Fitting a minibinder to a META domain protein from Dokdonia

A phenylalanine sits on a strand of this META domain-containing protein from Dokdonia, offering a flat, oily ring for a partner to cover. Near it lie a leucine, a histidine and two lysines. The binder that faces this patch is a 65-residue miniprotein.

The target sequence: MKNVILSFFVLSAFALFAQEKITLEVAPYTIYCDDTESERCLQLLDTLGASLEIVGMDAIEGFKAEEGFEYTIEAQPLPVMDDGVVRYRLIKETSKMWVPQYATDAPTLNGSFQVVGFNGRSLNNNQIDLVINANNSIMRGSTGCNNYHLFFKQLGYSLIFSKILASHLLCDSRSALDEEYFVVFNSVHHFDLQGDVLRLYDITNKLLLEAQRIR

The starting binder: MILYKDEDIVIYIDDDGKLKIRPADDPSYEEDITEDELLDLINILEDRLSEDEIDAFLDYFEENK

Predicted structure:
Amino acid sequence: MKNVILSFFVLSAFALFAQEKITLEVAPYTIYCDDTESERCLQLLDTLGASLEIVGMDAIEGFKAEEGFEYTIEAQPLPVMDDGVVRYRLIKETSKMWVPQYATDAPTLNGSFQVVGFNGRSLNNNQIDLVINANNSIMRGSTGCNNYHLFFKQLGYSLIFSKILASHLLCDSRSALDEEYFVVFNSVHHFDLQGDVLRLYDITNKLLLEAQRIR
Amino acid sequence: MILYKDEDIVIYIDDDGKLKIRPADDPSYEEDITEDELLDLINILEDRLSEDEIDAFLDYFEENK
């Protein structure tokens, strides 16, 4: 074998193996594969978040995407077969980030709840209620002293609130509690509803408020 | 002048030309709202707004440059 030719061939082969491993981001949502709107596909993104390509739900061997999660993976491109379909093999899932607005399993947030705690405070007299009307996109209730209303928008587990509209009555020592309660809604980012227990969280996933469903 | 009303809330302009919000069933408490807070409400209300309601909001914004 010629030394120079072998050296270039070996270096070229090594570079090809190094390029077989790529980093992909998988969007937290699916899209239609084409104009027929008959099948859903994964949206692959580059590391800057720009659209890279659309692939079938099973295009990445060893990987199963869940809607509501954005992934970063390392994958090996597979040879394109006669069908022209692009496929990968998962090497490693390097991150999985929850994106609550794209969750598809979120329940419609609706019903009457009793607030049992907020900001690490447990309520012992349970006078604060929270009534959620999904049809009117409004939350309302009473603290036992003041009444309040706010509009909301639900996207998956994500919540967006309007300004809270509340009365400002002075009920002895209750007024400081009411103001602390109303301020909580300024920080809410998403919710969870497990059985009859509603929990509201800030963007850092800190528990802000817990409420129990009432019949 | 009422800009928006449903069973829960009223958004209106008072006699002094100020933008206000109150509960529909309890006029005893009302608040001023800012233009940014009104825009947030419009975004939340979206497809439930009529063309007349949208026009009323747009007229308000044009008059308050």

All the structures and effects described here come from computational predictions assessed at the interface, and none is measured.

The phenylalanine is the target's F151. Every target residue discussed here is numbered above 130, so lower numbers always belong to the binder. At the start, the binder's first helix lies over F151 and its neighbors, its strands cover the target's L165, and acidic side chains reach toward R140 and K163. Each trial is made on the current lead, initially this starting design, and compared with it.

Trial 1 combines I9E and D32S. The binder's I9 is a strand residue resting on the target's F151 and L165, while D32 only grazes K163. The pair is expected to hurt. The variant has no reliable modelled placement, so its contacts are unknown, but pressing a charge against two hydrophobic side chains is a plausible cost.

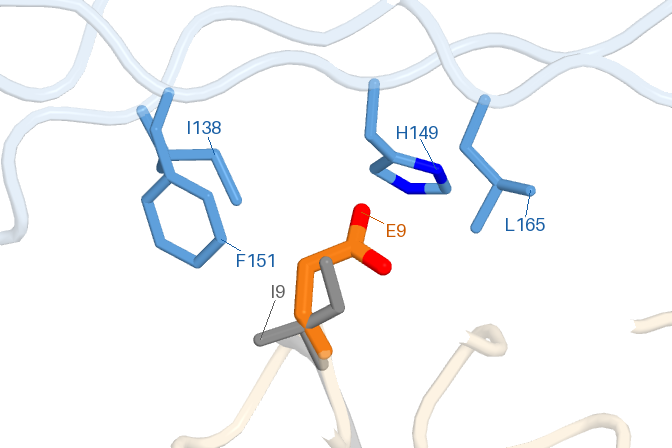
I9E beside the target's I138, H149, F151 and L165, with the old side chain gray, the new one orange and target residues blue. Throughout, dashed lines are the polar contacts of just the one model drawn; only those that persist from model to model count as bonds in the text.

Trial 2 makes E7D and Y29K. E7, in a loop, hydrogen bonds to the target's N136. Y29, on the fourth strand, hydrogen bonds to H149 and lies against L165, A166 and S167. These substitutions are predicted to destabilize the complex, and the binder's position becomes uncertain. A shorter aspartate may fall short of N136, and lysine lacks tyrosine's broad packing surface.

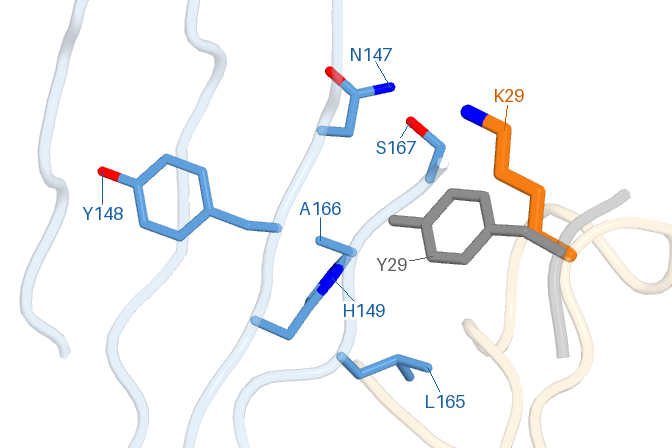
Y29K laid onto the earlier pose, near the target's H149, L165, A166 and S167.

Trial 3 changes the same two contacts with E7S and Y29E. The prediction is that they are very harmful. Again no dependable pose emerges. Glutamate may suit the largely nonpolar surface of L165 and A166 poorly, though the shortened side chain at position 7 could share the blame.

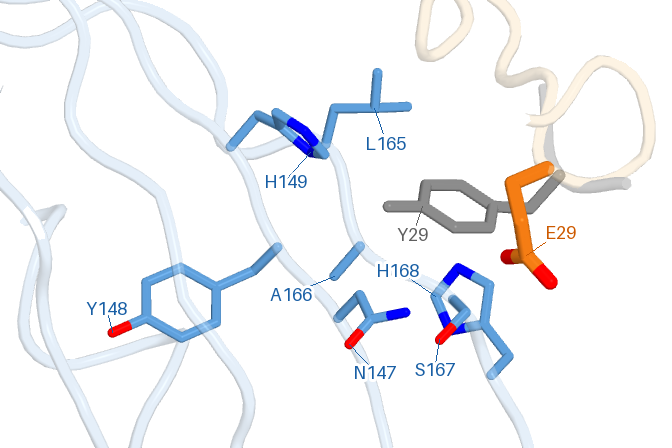
Y29E laid onto the earlier pose, with the target's H149 and L165 through H168.

Trial 4 pairs P23Q with Y29L. P23, on the third strand, sits against the target's H149 and L165, both of which Y29 also touches. This is expected to hurt badly, and it leaves the binding mode unresolved. Changing both residues may strip too much cover from one patch, especially with a polar amide replacing proline.

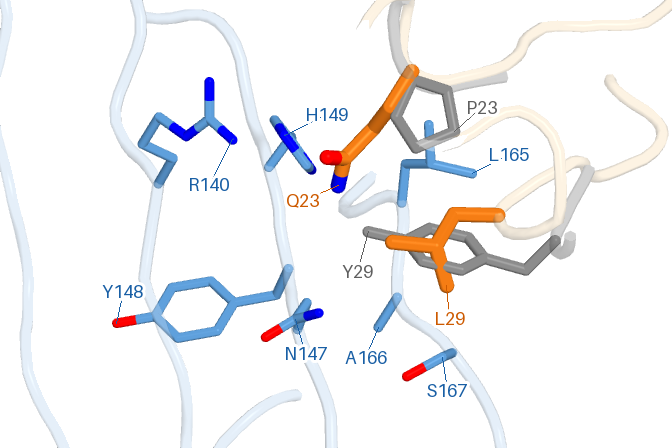
Y29L and P23Q laid onto the earlier pose, around the target's H149, L165, A166 and S167.

In trial 5 the substitutions are I9V and I44T. I9 rests on F151 and L165, and the helix residue I44 nestles among the target's F151, F152, K153, F161 and S162. Together they are predicted to be harmful. There is no trustworthy structure to inspect, but both side chains shrink and one turns polar, which probably thins the hydrophobic cover over F151.

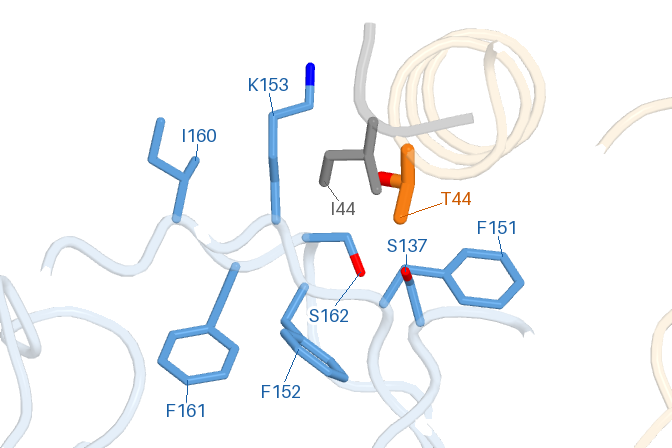
I44T among the target's F151, F152, K153, I160, F161 and S162.

Trial 6 brings Y29I and D32E, replacing the tyrosine that bonds to H149 and the aspartate that brushes K163. The combination is predicted to destabilize the complex severely. With the binder's placement in doubt, the cause is hard to assign, although isoleucine cannot make the tyrosine's hydrogen bond.

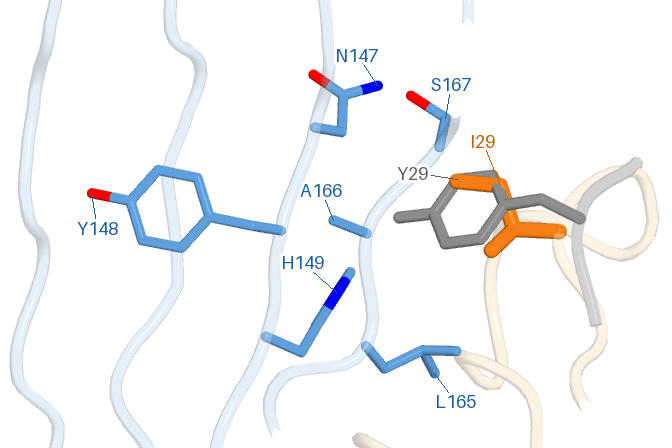
Y29I laid onto the earlier pose, beside the target's H149, L165, A166 and S167.

Trial 7 takes D32E with E37D. D32 lies at the fringe of the target's K163, whereas E37, on the first helix, leans on that lysine and forms a salt bridge with it. The exchange is expected to hurt, and it yields no convincing pose. Both charges are preserved, so side-chain length or local backbone preference may be what matters.

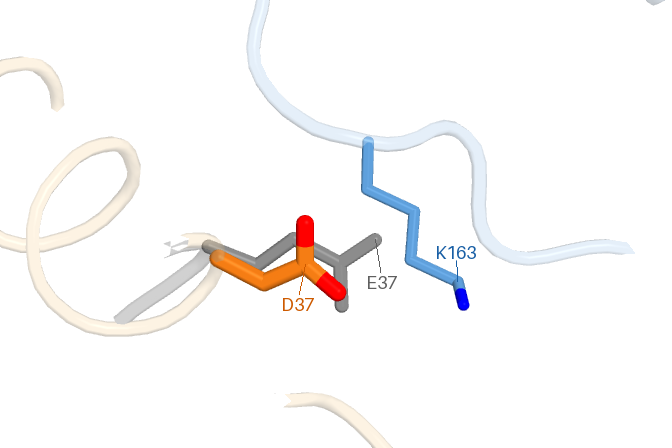
E37D laid onto the earlier pose, next to the target's K163.

Trial 8 combines Y29I with N43F. Y29 spans H149 and the stretch from L165 to S167, and the helix residue N43 meets the target's K153 through a backbone hydrogen bond. This pair is predicted to stabilize the complex and becomes the current lead. F43 lies against K153 and I160, while I29 keeps the packing on L165, A166 and S167 without the bond to H149. The binder's D8 gains contact with F151, although the hydrogen bonds from E7 and D8 to N136 and the E31 salt bridge to K163 disappear. Since Y29I fared badly alongside D32E, the phenylalanine is the likelier source of the gain. Its ring suits an isoleucine and the long hydrocarbon stem of a lysine.

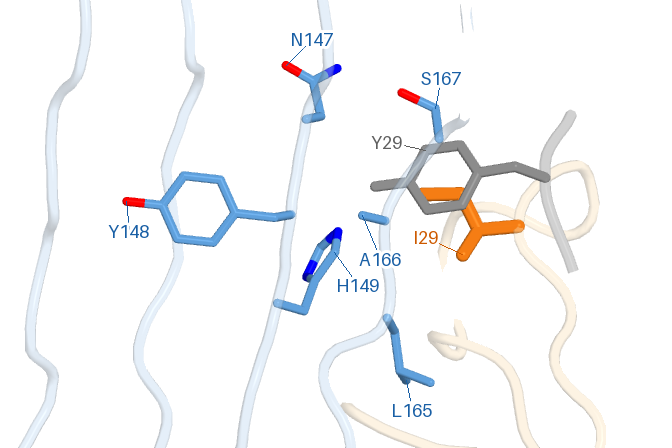
Y29I against the target's H149, L165, A166 and S167.

Trial 9 applies I29L and D32E. I29 covers the target's L165, A166 and S167, and in this lead D32 has a backbone hydrogen bond to K163. The substitutions are expected to help, and both are carried forward. Each new residue keeps its predecessor's contacts. Elsewhere D8 settles against N136 and loses its salt bridge to R140, and L45 leaves F151, none of which clearly explains the gain. Both new residues appeared in unfavorable variants earlier, so their value seems to depend on the surrounding sequence.

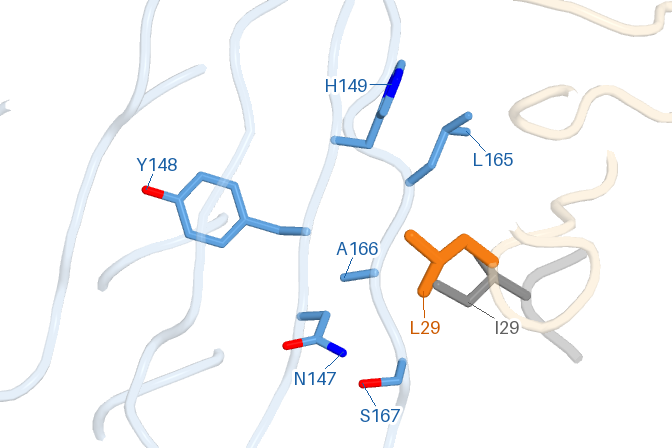
I29L beside the target's H149, L165, A166 and S167.

Trial 10 introduces P23L and L39K. P23 touches the target's H149 and L165, while L39, on the first helix, has no consistent contact with the target. The result is predicted to be helpful and takes over as the current lead. L23 keeps proline's partners and also reaches F151, and K39 stays out of the interface. D8 comes away from N136, L29 from L165, and D25 loses its salt bridge to R140. A larger hydrophobic side chain plausibly fills this spot better, though the two substitutions are not tested separately.

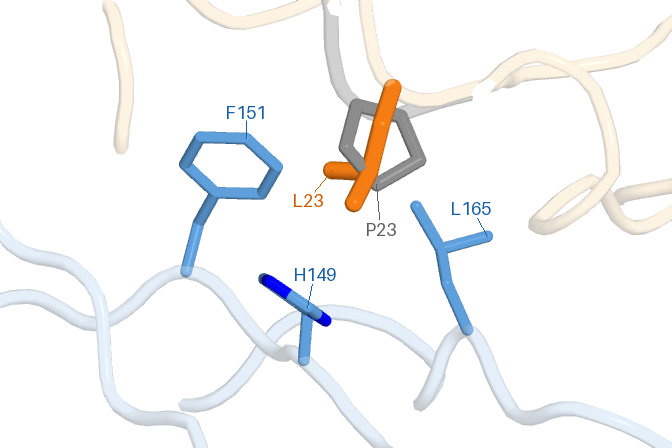
P23L facing the target's H149, F151 and L165.

Trial 11 makes R22V and L29Q. R22 only skims the target's L165, and L29 rests on A166 and S167. The pair is predicted to destabilize the complex. V22 remains marginal, while Q29 touches N147, L165 and A166 and hydrogen bonds to the backbone of H149. E37 also forms a salt bridge with K163, but L23 lifts off F151 and L165. The new polar contacts apparently do not repay that lost hydrophobic packing.

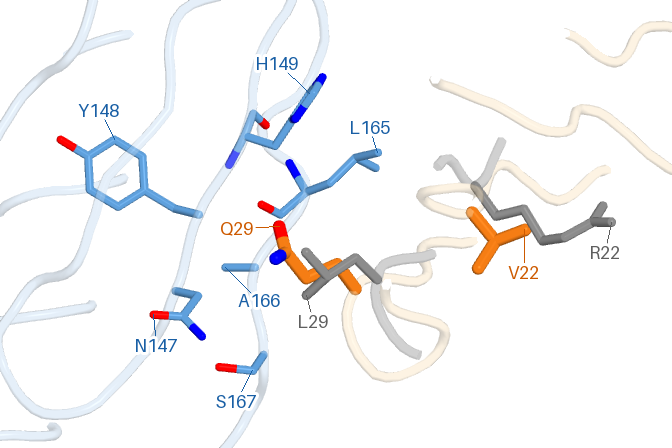
L29Q and R22V near the target's N147, H149, L165, A166 and S167.

Trial 12 pairs E30I with E53H. E30, on the fourth strand, has only a glancing contact with the target's L165, and E53, on the second helix, has no lasting one. These substitutions are expected to help, and both join the current lead. I30 and H53 are as peripheral as the residues they replace, so contacts do not explain the result. Isoleucine's preference for strands or the removal of two negative charges might contribute.

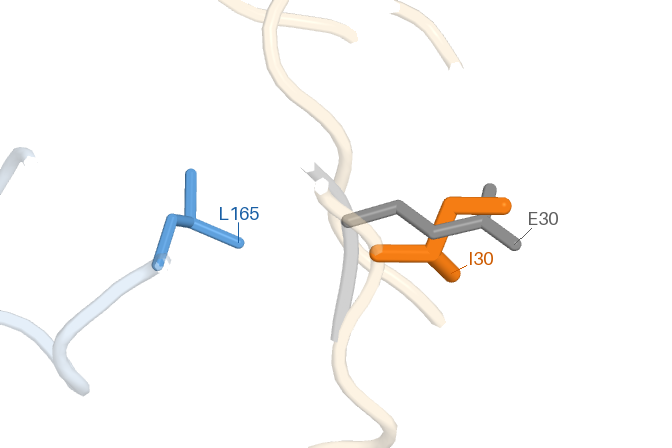
E30I near the target's L165.

Trial 13 combines L29I and E37D. L29 lies on the target's A166 and S167, and E37 by now just brushes K163. The prediction is strong destabilization of the complex. The binder adopts a different pose, with I29 on F151 and K153 and D37 in a salt bridge with R140. Two chemically modest changes seem enough to unsettle the earlier arrangement, and the new contacts belong to a less favorable one.

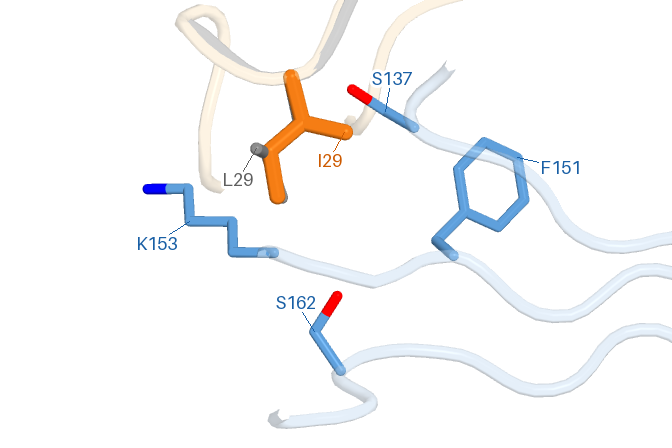
L29I with the old binder laid onto the new pose, near the target's S137, F151, K153 and S162.

Trial 14 shortens two helix glutamates with E37D and E46D. E37 is at the edge of K163, while E46 lies along the target's K153 and forms a salt bridge with it. This is predicted to be very harmful. D37 still grazes K163, but D46 hardly reaches K153, and the salt bridge is gone, though F43 gains a backbone hydrogen bond to that lysine. Lost reach probably matters, and aspartate is also less comfortable in a helix than glutamate.

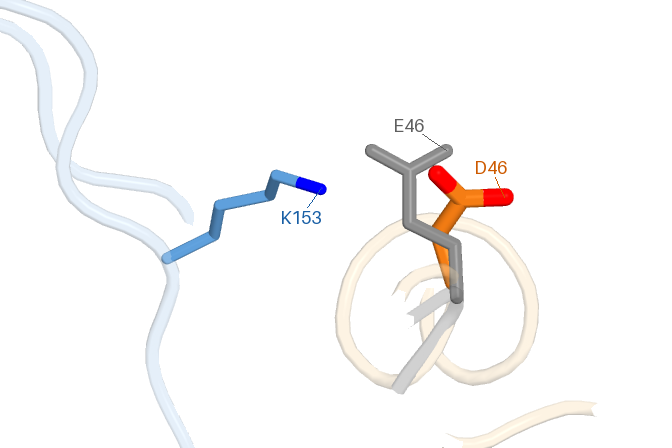
E46D beside the target's K153.

Trial 15 uses V10E and E37D. V10, on the second strand, makes no regular contact with the target, and E37 has its light touch on K163. The pair is expected to hurt a great deal. The binder shifts to another pose, where D37 hydrogen bonds to N136, pairs with R140 and touches H149, while E10 remains clear of the target. Replacing a strand-favoring valine with a charge could disturb the binder's own fold, but E37D may equally be responsible.

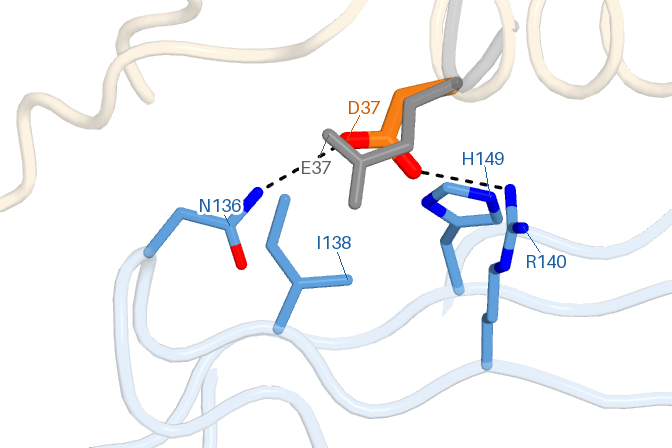
E37D with the old binder laid onto the new pose, among the target's N136, I138, R140 and H149.

Trial 16 makes I9T and L45A. I9 sits on the target's F151, and the helix residue L45 just reaches the same ring. They are predicted to destabilize the complex substantially. T9 still touches F151, but A45 has no stable contact. D8 trades F151 for a hydrogen bond to N136, L41 moves onto F151 and S162, and E31 and I33 lose their packing on K163. Smaller, less hydrophobic side chains likely give the ring a poorer seat and may loosen the binder's core.

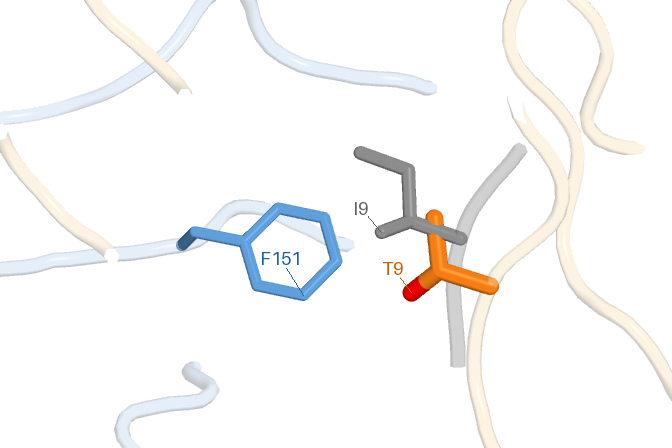
I9T against the target's F151.

Trial 17 pairs Y4F with E37D. Y4, on the first strand, has no persistent target contact, and E37 skims K163. The pair is expected to hurt considerably. Neither new residue changes its relation to the target. L41 gains contact with S162 and F43 a backbone hydrogen bond to K153, while E46 stops packing on that lysine. These shifts hardly explain so large an effect. E37D recurs in unfavorable variants, which suggests a cost to the helix, but it never appears alone.

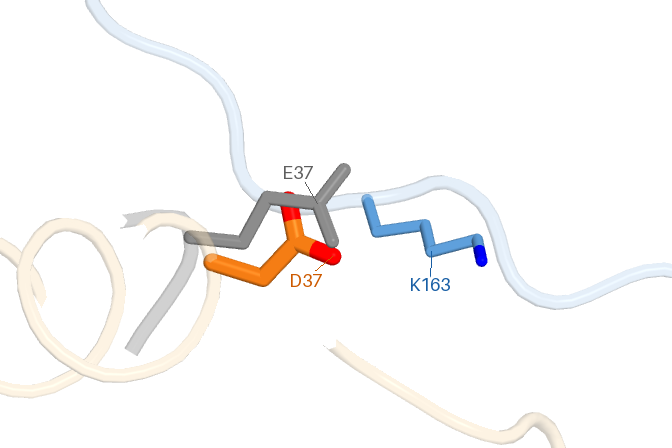
E37D next to the target's K163.

Trial 18 combines E37I and R48H. E37 lies just within reach of K163, and R48, on the same helix, hydrogen bonds to the backbone of the target's N136. The substitutions are predicted to be highly harmful, and the binder can no longer be placed reliably. Histidine may be too short to replace arginine's bond, and the branched isoleucine may suit the helix less well than glutamate.

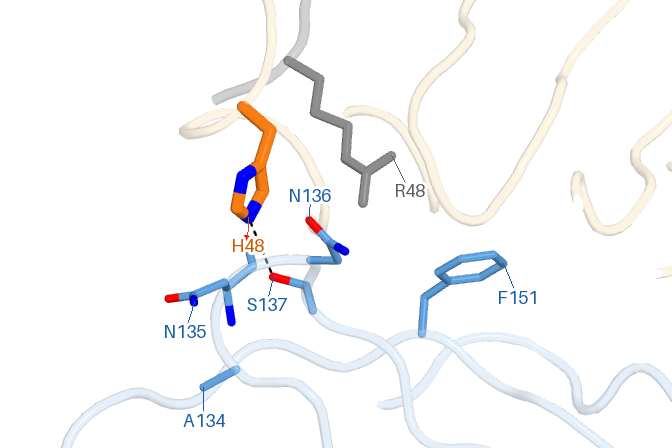
R48H near the target's N135, N136, S137 and F151.

The best design overall is the one from trial 12, which carries P23L, Y29L, E30I, D32E, L39K, N43F and E53H. Its complex is predicted to be far more favorable than the starting one, and its interface is modelled with confidence.

The final binder: MILYKDEDIVIYIDDDGKLKIRLADDPSLIEEITEDELKDLIFILEDRLSEDHIDAFLDYFEENK

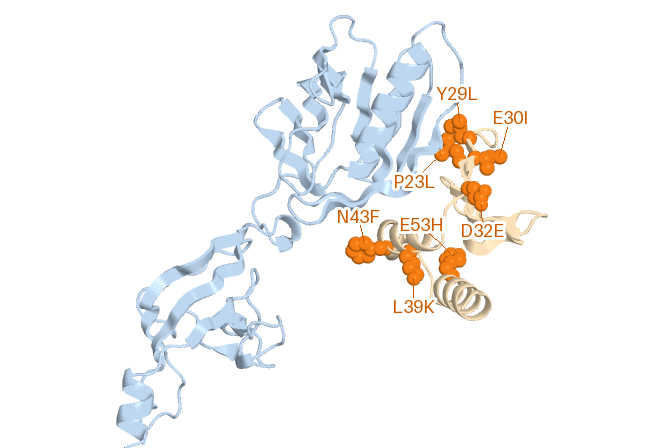
The final complex, with the target pale blue, the binder pale orange and the side chains that differ from the start shown as orange spheres.

For this target, the predictions favor hydrophobic cover across F151, L165 and I160. The binder's I9 and I44 sit on F151, with I44 also reaching along the neighboring target strands, and D8 lies against I138 and F151. I21 and L23 cover L165, with L23 also meeting H149. Leucine at position 29 rests on A166 and S167, and an aromatic ring at position 43 spreads over K153, L155 and I160.

Around that center, the models favor long polar side chains. The binder's E46 pairs with K153, R48 bonds to the backbone of N136, and E31 lies across K163 and L165 while hydrogen bonding to H168. A backbone hydrogen bond from E32 and packing from I33 complete the contact with K163. Glutamate is the safer choice at position 37, despite its faint contact, because every variant that replaces it fares worse.

The predictions argue against smaller or more polar residues at positions 9 and 44, charged or amide side chains at 29, glutamine at 23, and shortening E37, E46 or R48. Because substitutions always come in pairs here, these are tendencies rather than isolated effects. Across the trials, an added hydrogen bond or salt bridge is a poor guide to predicted stability when it comes with lost packing or a changed pose.